The target is a dihydrolipoamide acyltransferase from Bacteroidales, or possibly a single domain of it.

Target sequence: MNINDISVKKYTVADKDSAVNLGSGGLNVFGTPALVAKMEQTALEMVRPDLDANSDTVGIEINVKHVKATAIGKTVTVEAKIVNIDGRKICFEITATDEAGDVIGTAYHERFVVDKQRFMSKLQ

The site centres on a target strand running from Asn4 to Thr12, with Glu79 and Lys81 on another strand and Met46 and Asp50 in a helical stretch. The starting design is a 65-residue minibinder.

Starting sequence: RTVIARLKIKGILNRARYSPDDDVDDDGLSAEEIAEALLERFKRHMKNAPGDGDAEIVSIEVRNQ

Structure prediction before any mutation:
């Protein structure tokens, strides 16, 4: 993986992704927590193939702006770009767009490479 | 299906990846058409970079899953 690598993932907004069903709002629209989850998923899946089987990444920061509402049943395109690699830390700029090509959200995101079994063994 | 395009820009290699989520229909595009779209996205990120006119696709990989 290198700085400036990009990953583009396309999602359909499902009922489970609504603010009502997530408990994050009272309107039947694409919920911000689901947008955040899809932004993380895009970054996660982008880098996972470059890791050994014992490793994965955990999110340590996400700073998100959700600037346009999206109806259930529409598609969202998420693009993640690697903007820095600092040891085990991978930094991303992420943009989500709707079917009209309008930006619906942006994020700065950091993930940290961990050994899966060692990470889990430290939890109580 | 996942499409991975390896791009060369001024001697530097980068990867661009496209994947649909499980419930998304592909647009019927070939892997080559998807890779060209990824190159165009990459170029848009670089349009204000000095001397960035030399972007090309050097390989295309398709993964089933």
């Amino acid at each position: 993986m290198n700085i400036n690598d990009i990953s583009v993932k396309k999602y359909t907004v499902a009922d489970k992704d609504s603010a009502v069903n997530l408990g994050s709002g009272g309107l039947n629209v694409f919920g911000t927590p689901a947008l955040v989850a899809k932004m993380e998923q895009t970054a996660l899946e982008m880098v996972r193939p470059d890791l050994d089987a014992n490793s994965d990444t955990v999110g340590i920061e996400i700073n998100v702006k959700h600037v346009k509402a999206t109806a259930i049943g529409k598609t969202v395109t998420v693009e993640a770009k690697i903007v820095n690699i600092d040891g085990r830390k991978i930094c991303f700029e992420i943009t989500a767009t709707d079917e009209a090509g309008d930006v619906i959200g942006t994020a700065y995101h950091e993930r940290f490479v961990v050994d899966k079994q060692r990470f889990m063994s430290k939890l109580q | 299906r996942t499409v991975i395009a390896r791009l060369k820009i001024k001697g530097i290699l980068n990867r661009a990846r496209y994947s649909p989520d499980d419930d998304v229909d592909d647009d019927g595009l070939s892997a080559e058409e998807i890779a060209e779209a990824l190159l165009e996205r990459f170029k848009r990120h670089m349009k204000n970079a000095p001397g960035d006119g030399d972007a090309e696709i050097v390989s295309i990989e398709v993964r089933n899953q």

The binder's second strand pairs with the target's strand through backbone hydrogen bonds, while its helix contacts target Ile6, Val8 and Glu79. Every structure and outcome here is computed, and none is measured. The starting design is the current lead until a mutant outranks it.

## Mutant 1

Problem: Is the L13V, A16R, Y18I, R41Q mutant predicted to be the better binder?

Solution: No, it is predicted to be far worse, with no reliable binding arrangement. In the current lead, Ala16 rests on target Ile6, Tyr18 on Val8, and Arg41 forms a salt bridge with target Glu79. Glutamine cannot supply that charge, and arginine may crowd position 16, but no change is tested alone.

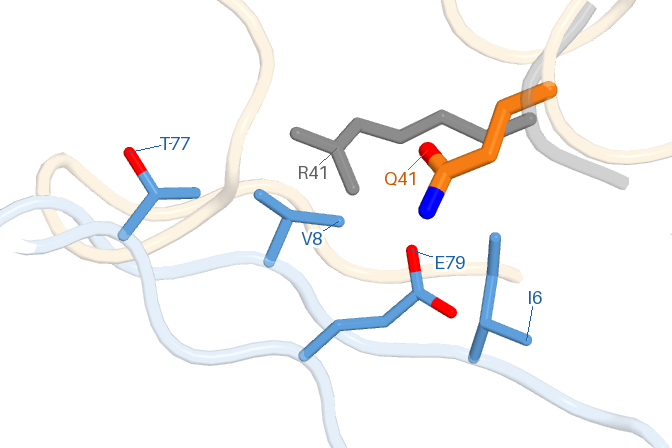
R41Q, overlaid on the earlier pose near target Ile6, Val8 and Glu79, with the old side chain gray, the new orange and target residues blue. Each close-up shows one of several predicted models, with close polar atoms joined by dashes; only those that persist from model to model count as bonds in the text.

## Mutant 2

Problem: What do L13F, N14Q and L38F do to predicted affinity?

Solution: They lower it sharply, and the model cannot place the binder with confidence. The current lead's Asn14 hydrogen-bonds to target Ile3 and Asp5, and its Leu38 sits against target Val8. All the replacements are larger, so crowding is plausible.

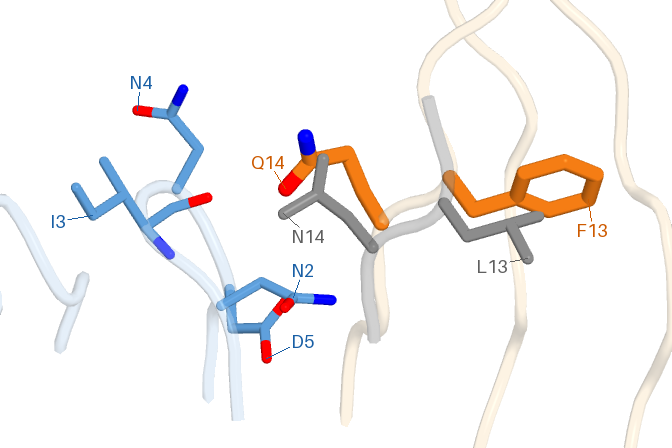
N14Q and L13F beside target Asn2, Ile3, Asn4 and Asp5.

## Mutant 3

Problem: Can the L13H, M46F, D52N mutant out-bind the current lead in the prediction?

Solution: Yes, it can, and it becomes the current lead. Binder Phe46 lies against target Asn4, where methionine made no lasting contact, and binder His45 gains a hydrogen bond to target Lys81. His13 gives up a backbone hydrogen bond to target Asn2, binder Phe42 leaves target Ile6, and Asn52 stays off the interface. The new ring's broad face may help, though the credit cannot be divided.

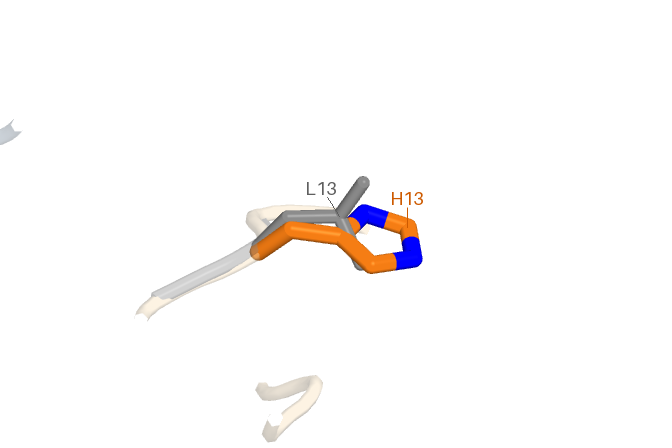
L13H, with no target residue near enough to draw.

## Mutant 4

Problem: Are H13Q, A16E, R17W and R41M together expected to enhance or reduce affinity?

Solution: They are expected to reduce it greatly, leaving no dependable pose. Methionine cannot keep binder Arg41's salt bridge to target Glu79, and Glu16 brings a charge to a position facing hydrophobic target Ile6. Tryptophan also adds bulk where binder Arg17 lies along target Ser7. Any of these could contribute.

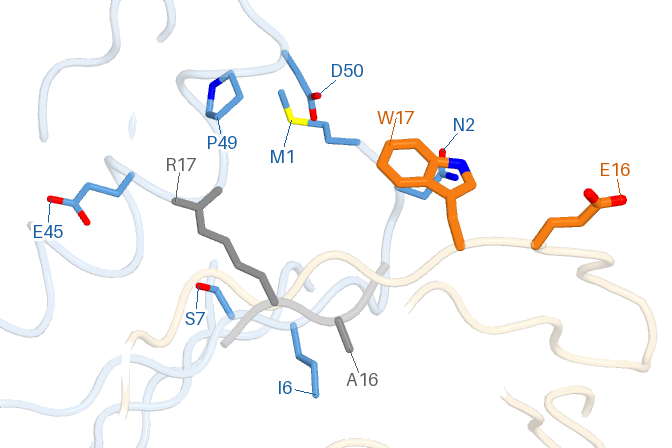
R17W and A16E, overlaid on the earlier pose near target Ile6, Ser7, Glu45 and Pro49.

## Mutant 5

Problem: With V24N in the binder, would the modelled complex be more or less stable?

Solution: Much less stable, and its arrangement becomes uncertain. Binder Val24 nestles against target Lys10 and Tyr11. Asparagine is similar in size but polar, so it probably suits the lysine's carbon chain and the tyrosine ring less well. This single change shows how much a loop residue can matter.

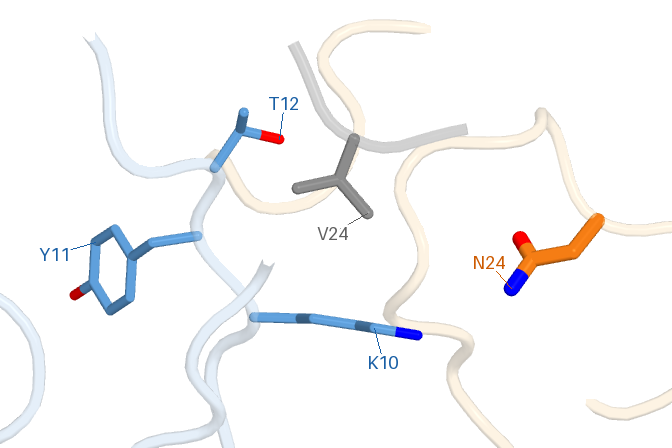
V24N, overlaid on the earlier pose beside target Lys10, Tyr11 and Thr12.

## Mutant 6

Problem: Does predicted binding rise after R17F, S19T, D23E and F42V?

Solution: No, it falls steeply, and no trustworthy pose emerges. Binder Arg17 and Ser19 pair with the backbone of target Ile6, Val8 and Lys10, while binder Phe42 covers target Asn4. The replacements could in principle keep those backbone bonds, so the contacts do not identify a cause.

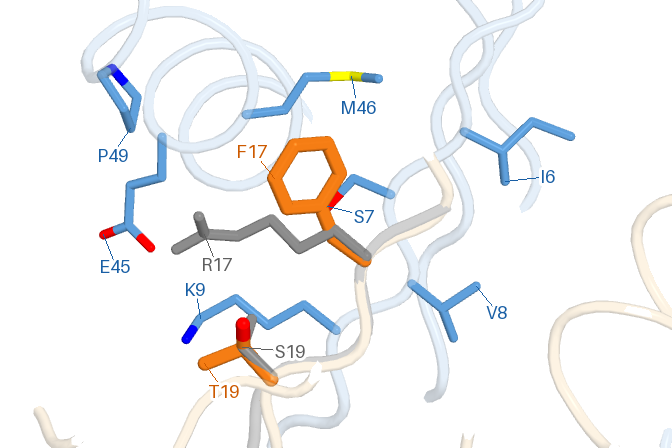
R17F and S19T near target Ser7, Val8, Lys9 and Met46.

## Mutant 7

Problem: Is the A16V, Y18L, R41E mutant predicted to bind better?

Solution: No, it is predicted to bind far worse and cannot be placed reliably. Glu41 would set a negative charge beside target Glu79, turning attraction into likely repulsion. The binder side chains on target Ile6 and Val8 also change shape, so charge may be only part of the explanation.

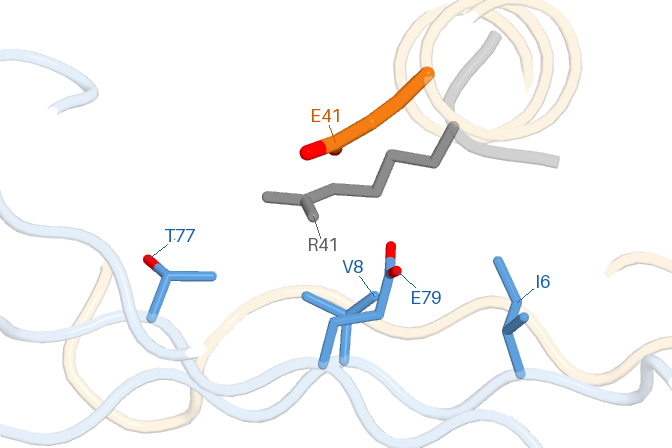
R41E, overlaid on the earlier pose near target Val8, Thr77 and Glu79.

## Mutant 8

Problem: What does D22E do to predicted affinity?

Solution: Nothing meaningful, so the current lead stays. Neither acid at this binder loop position makes a lasting target contact. Binder Arg15 loses a salt bridge to target Asp5, apparently at little cost.

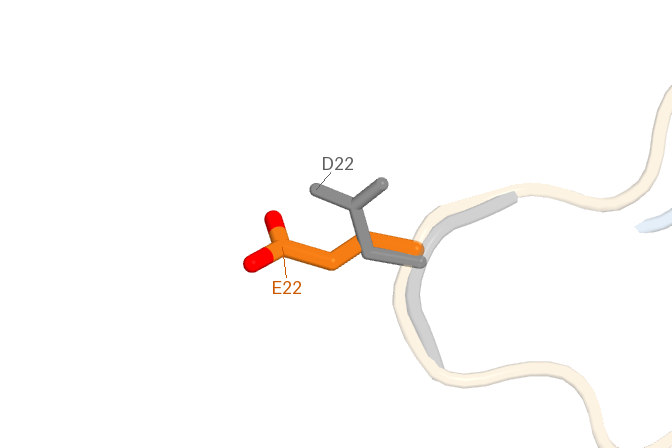
D22E, with no target residue within drawing range.

## Mutant 9

Problem: Is the R15L, D21R, D23E mutant predicted to out-bind the current lead?

Solution: No, it falls far short, with no convincing pose. In the current lead, Arg15 forms salt bridges with target Asp5 and Asp50, and Asp21 with target Lys9. Leucine removes the first charge and arginine reverses the second, which plausibly spoils the match at both ends of the strand.

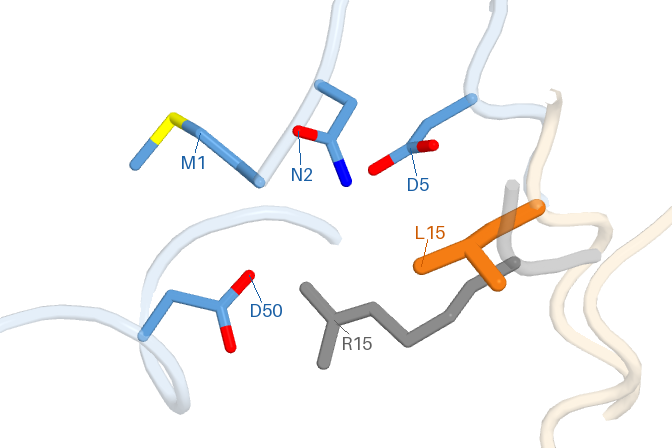
R15L near target Asp5 and Asp50.

## Mutant 10

Problem: Are P20V, D22E, E36A and N64D expected to enhance or reduce affinity?

Solution: They are expected to enhance it, and all are carried forward. Binder Val20 settles against target Lys10, which proline only grazed, and binder Arg17 now reaches target Met46. The other changes lie off the interface, and D22E alone was neutral. Valine suits strands better than proline does, making it a plausible but unproven source of the gain.

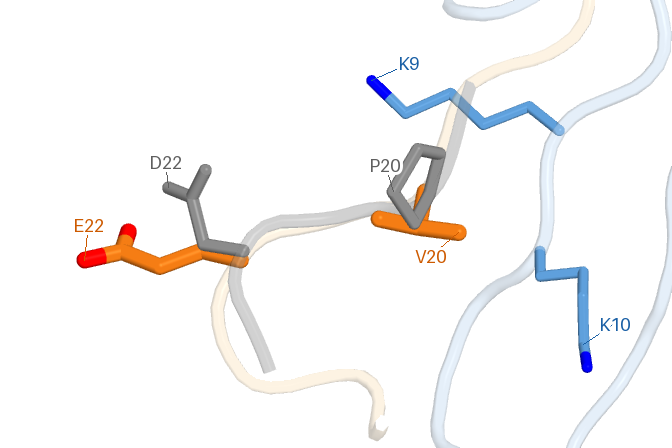
P20V and D22E, shown with target Lys9 and Lys10.

## Mutant 11

Problem: With A16H, D21Q, F42I and R63F, would the modelled complex be more or less stable?

Solution: Far less stable, with the binder's position unresolved. Histidine may be too large where binder Ala16 meets target Ile6, and Gln21 removes a negative charge near target Lys9. The binder also loses its Phe42 ring on target Asn4, so the cause remains open.

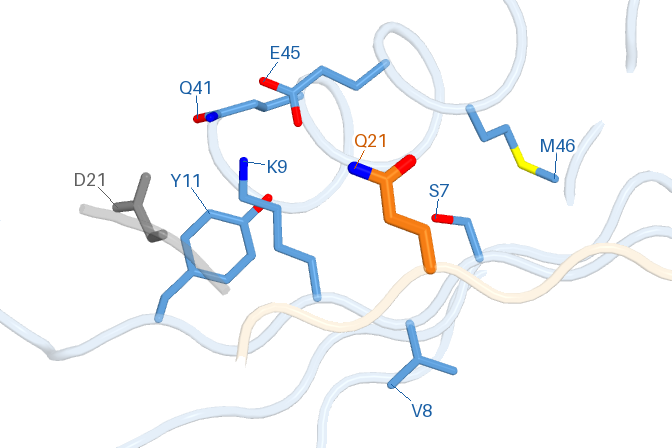
D21Q, overlaid on the earlier pose near target Lys9, Tyr11 and Gln41.

## Mutant 12

Problem: Does predicted binding rise after N14L, R15K, V24D and F42A?

Solution: Yes, it rises, and this mutant becomes the current lead. Binder Lys15 preserves the salt bridge to target Asp50, while Leu14 stays on target Asn4 without asparagine's hydrogen bonds. Binder Asp24 trades contact with target Lys10 for hydrogen bonds to Thr12. Ala42 only brushes the target, but binder Arg41 now packs against target Ile6 and Glu79, perhaps using the freed space. A winning group need not consist entirely of helpful changes.

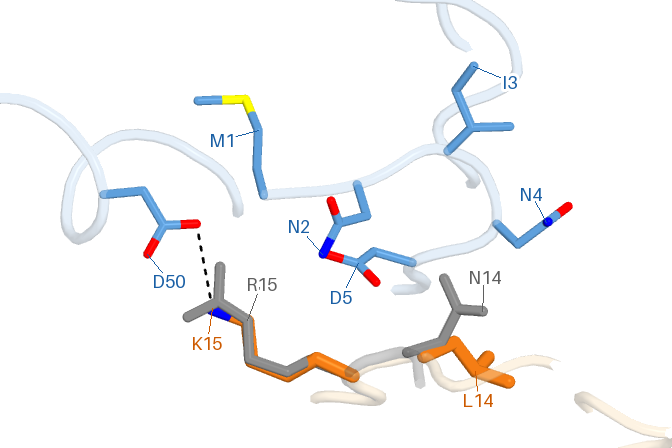
R15K and N14L near target Asn4, Asp5 and Asp50.

## Mutant 13

Problem: Is the D24V mutant predicted to be the better binder?

Solution: Yes, it is predicted to be better and takes over as the current lead. Restored binder Val24 gives up the hydrogen bonds to target Thr12 and again lies against Lys10 and Tyr11, although binder Val20 loosens from Lys10. Together with V24N, this suggests that nonpolar packing is worth more here than polar bonds, and that the previous mutant improved despite its aspartate.

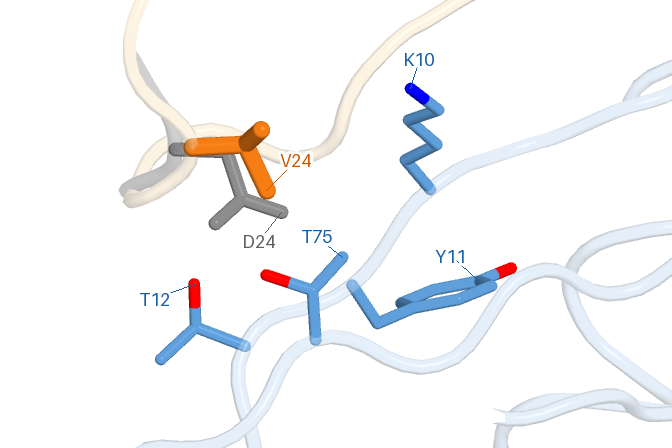
D24V beside target Lys10, Tyr11 and Thr12.

## Mutant 14

Problem: What do K10N, S19T, V20E and V24D do to predicted affinity?

Solution: They lower it greatly. Binder Asp24 forms a salt bridge with target Lys10 in place of valine's packing, and Glu20 hardly reaches that lysine. Binder Thr19 keeps the strand pairing and touches target Lys9, while binder Asp21 shifts from Lys9 to hydrogen-bond with Thr12. Binder Asn10 stays off the interface. Losing Val24 probably contributes, but may not explain so large a drop.

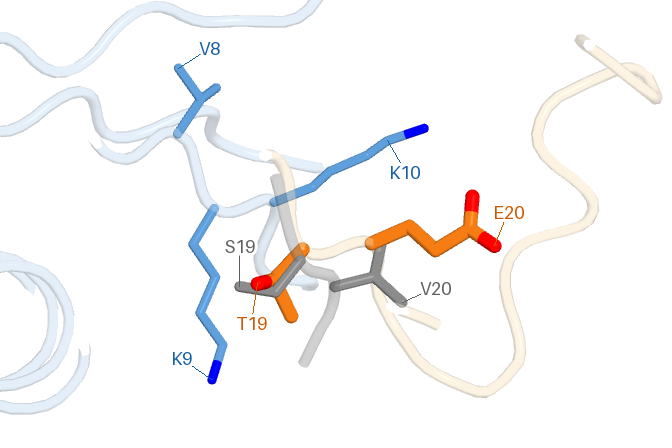
S19T and V20E beside target Val8, Lys9 and Lys10.

## Mutant 15

Problem: Can the K15I, Y18D, A42V, F46Y mutant out-bind the current lead in the model?

Solution: No, it falls short. Binder Ile15 keeps the backbone bonds but loses the salt bridge to target Asp50. Asp18 trades packing on target Val8 for a salt bridge with Lys10, Tyr46 hydrogen-bonds to target Asn4, and Val42 reaches target Ile6. These gains apparently do not repay the losses, which include binder Arg41's packing on target Glu79 and binder His45's on Lys81.

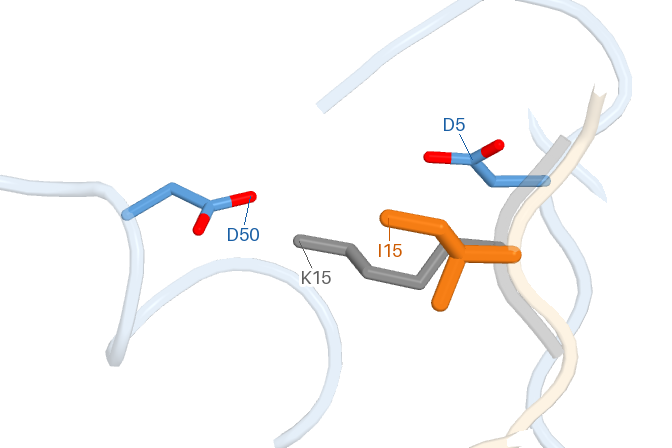
K15I near target Asp5 and Asp50.

## Mutant 16

Problem: Are D21E, V24L, L38V and H45F expected to enhance or reduce affinity?

Solution: They are expected to reduce it greatly. Binder Glu21 leaves target Lys9 for a salt bridge with Lys38, and Leu24 keeps valine's contacts while reaching target Thr75. The shorter binder Val38 nearly loses target Val8, and Phe45 packs more widely but cannot hydrogen-bond to target Glu79. A poorer fit of the helix may outweigh the added contacts.

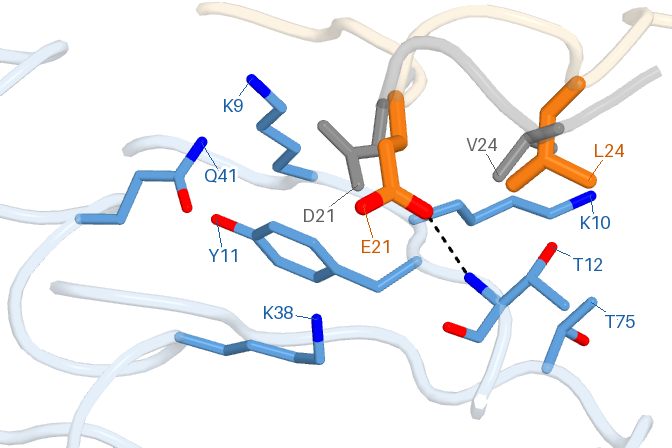
D21E and V24L near target Lys9, Lys10, Tyr11, Lys38 and Thr75.

## The resulting design

Mutant 13 is the best overall and is predicted to bind far better than the starting design, with a confidently modelled interface. It carries L13H, N14L, R15K, P20V, D22E, E36A, F42A, M46F, D52N and N64D.

Final sequence: RTVIARLKIKGIHLKARYSVDEDVDDDGLSAEEIAAALLERAKRHFKNAPGNGDAEIVSIEVRDQ

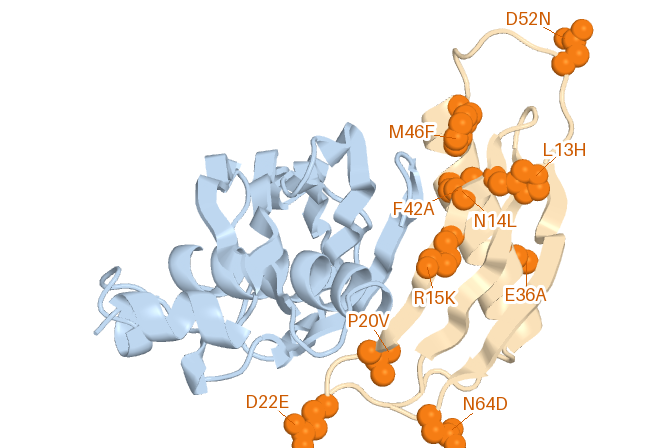
The final complex, with the target pale blue, the binder pale orange and side chains that differ from the start as orange spheres.

## What the target wants

The predictions favor a binder strand whose residues 15, 17, 19 and 21 pair with the target backbone between Asp5 and Lys10. They favor a positive side chain at binder position 15 for target Asp50, and Arg41 and His45 for target Glu79. The favored packing places binder Ala16 on target Ile6, Tyr18 and Leu38 on Val8, Leu14 and Phe46 on Asn4, and Asp21 against Lys9 and Tyr11. These preferences come from grouped changes and are tentative.

The clearest preference is for compact, nonpolar valine at binder position 24, against target Lys10 and Tyr11. The predictions disfavor asparagine or aspartate there and, less certainly, enlarging Ala16, removing the positive charge at 15 or 41, or trading established packing for new polar contacts.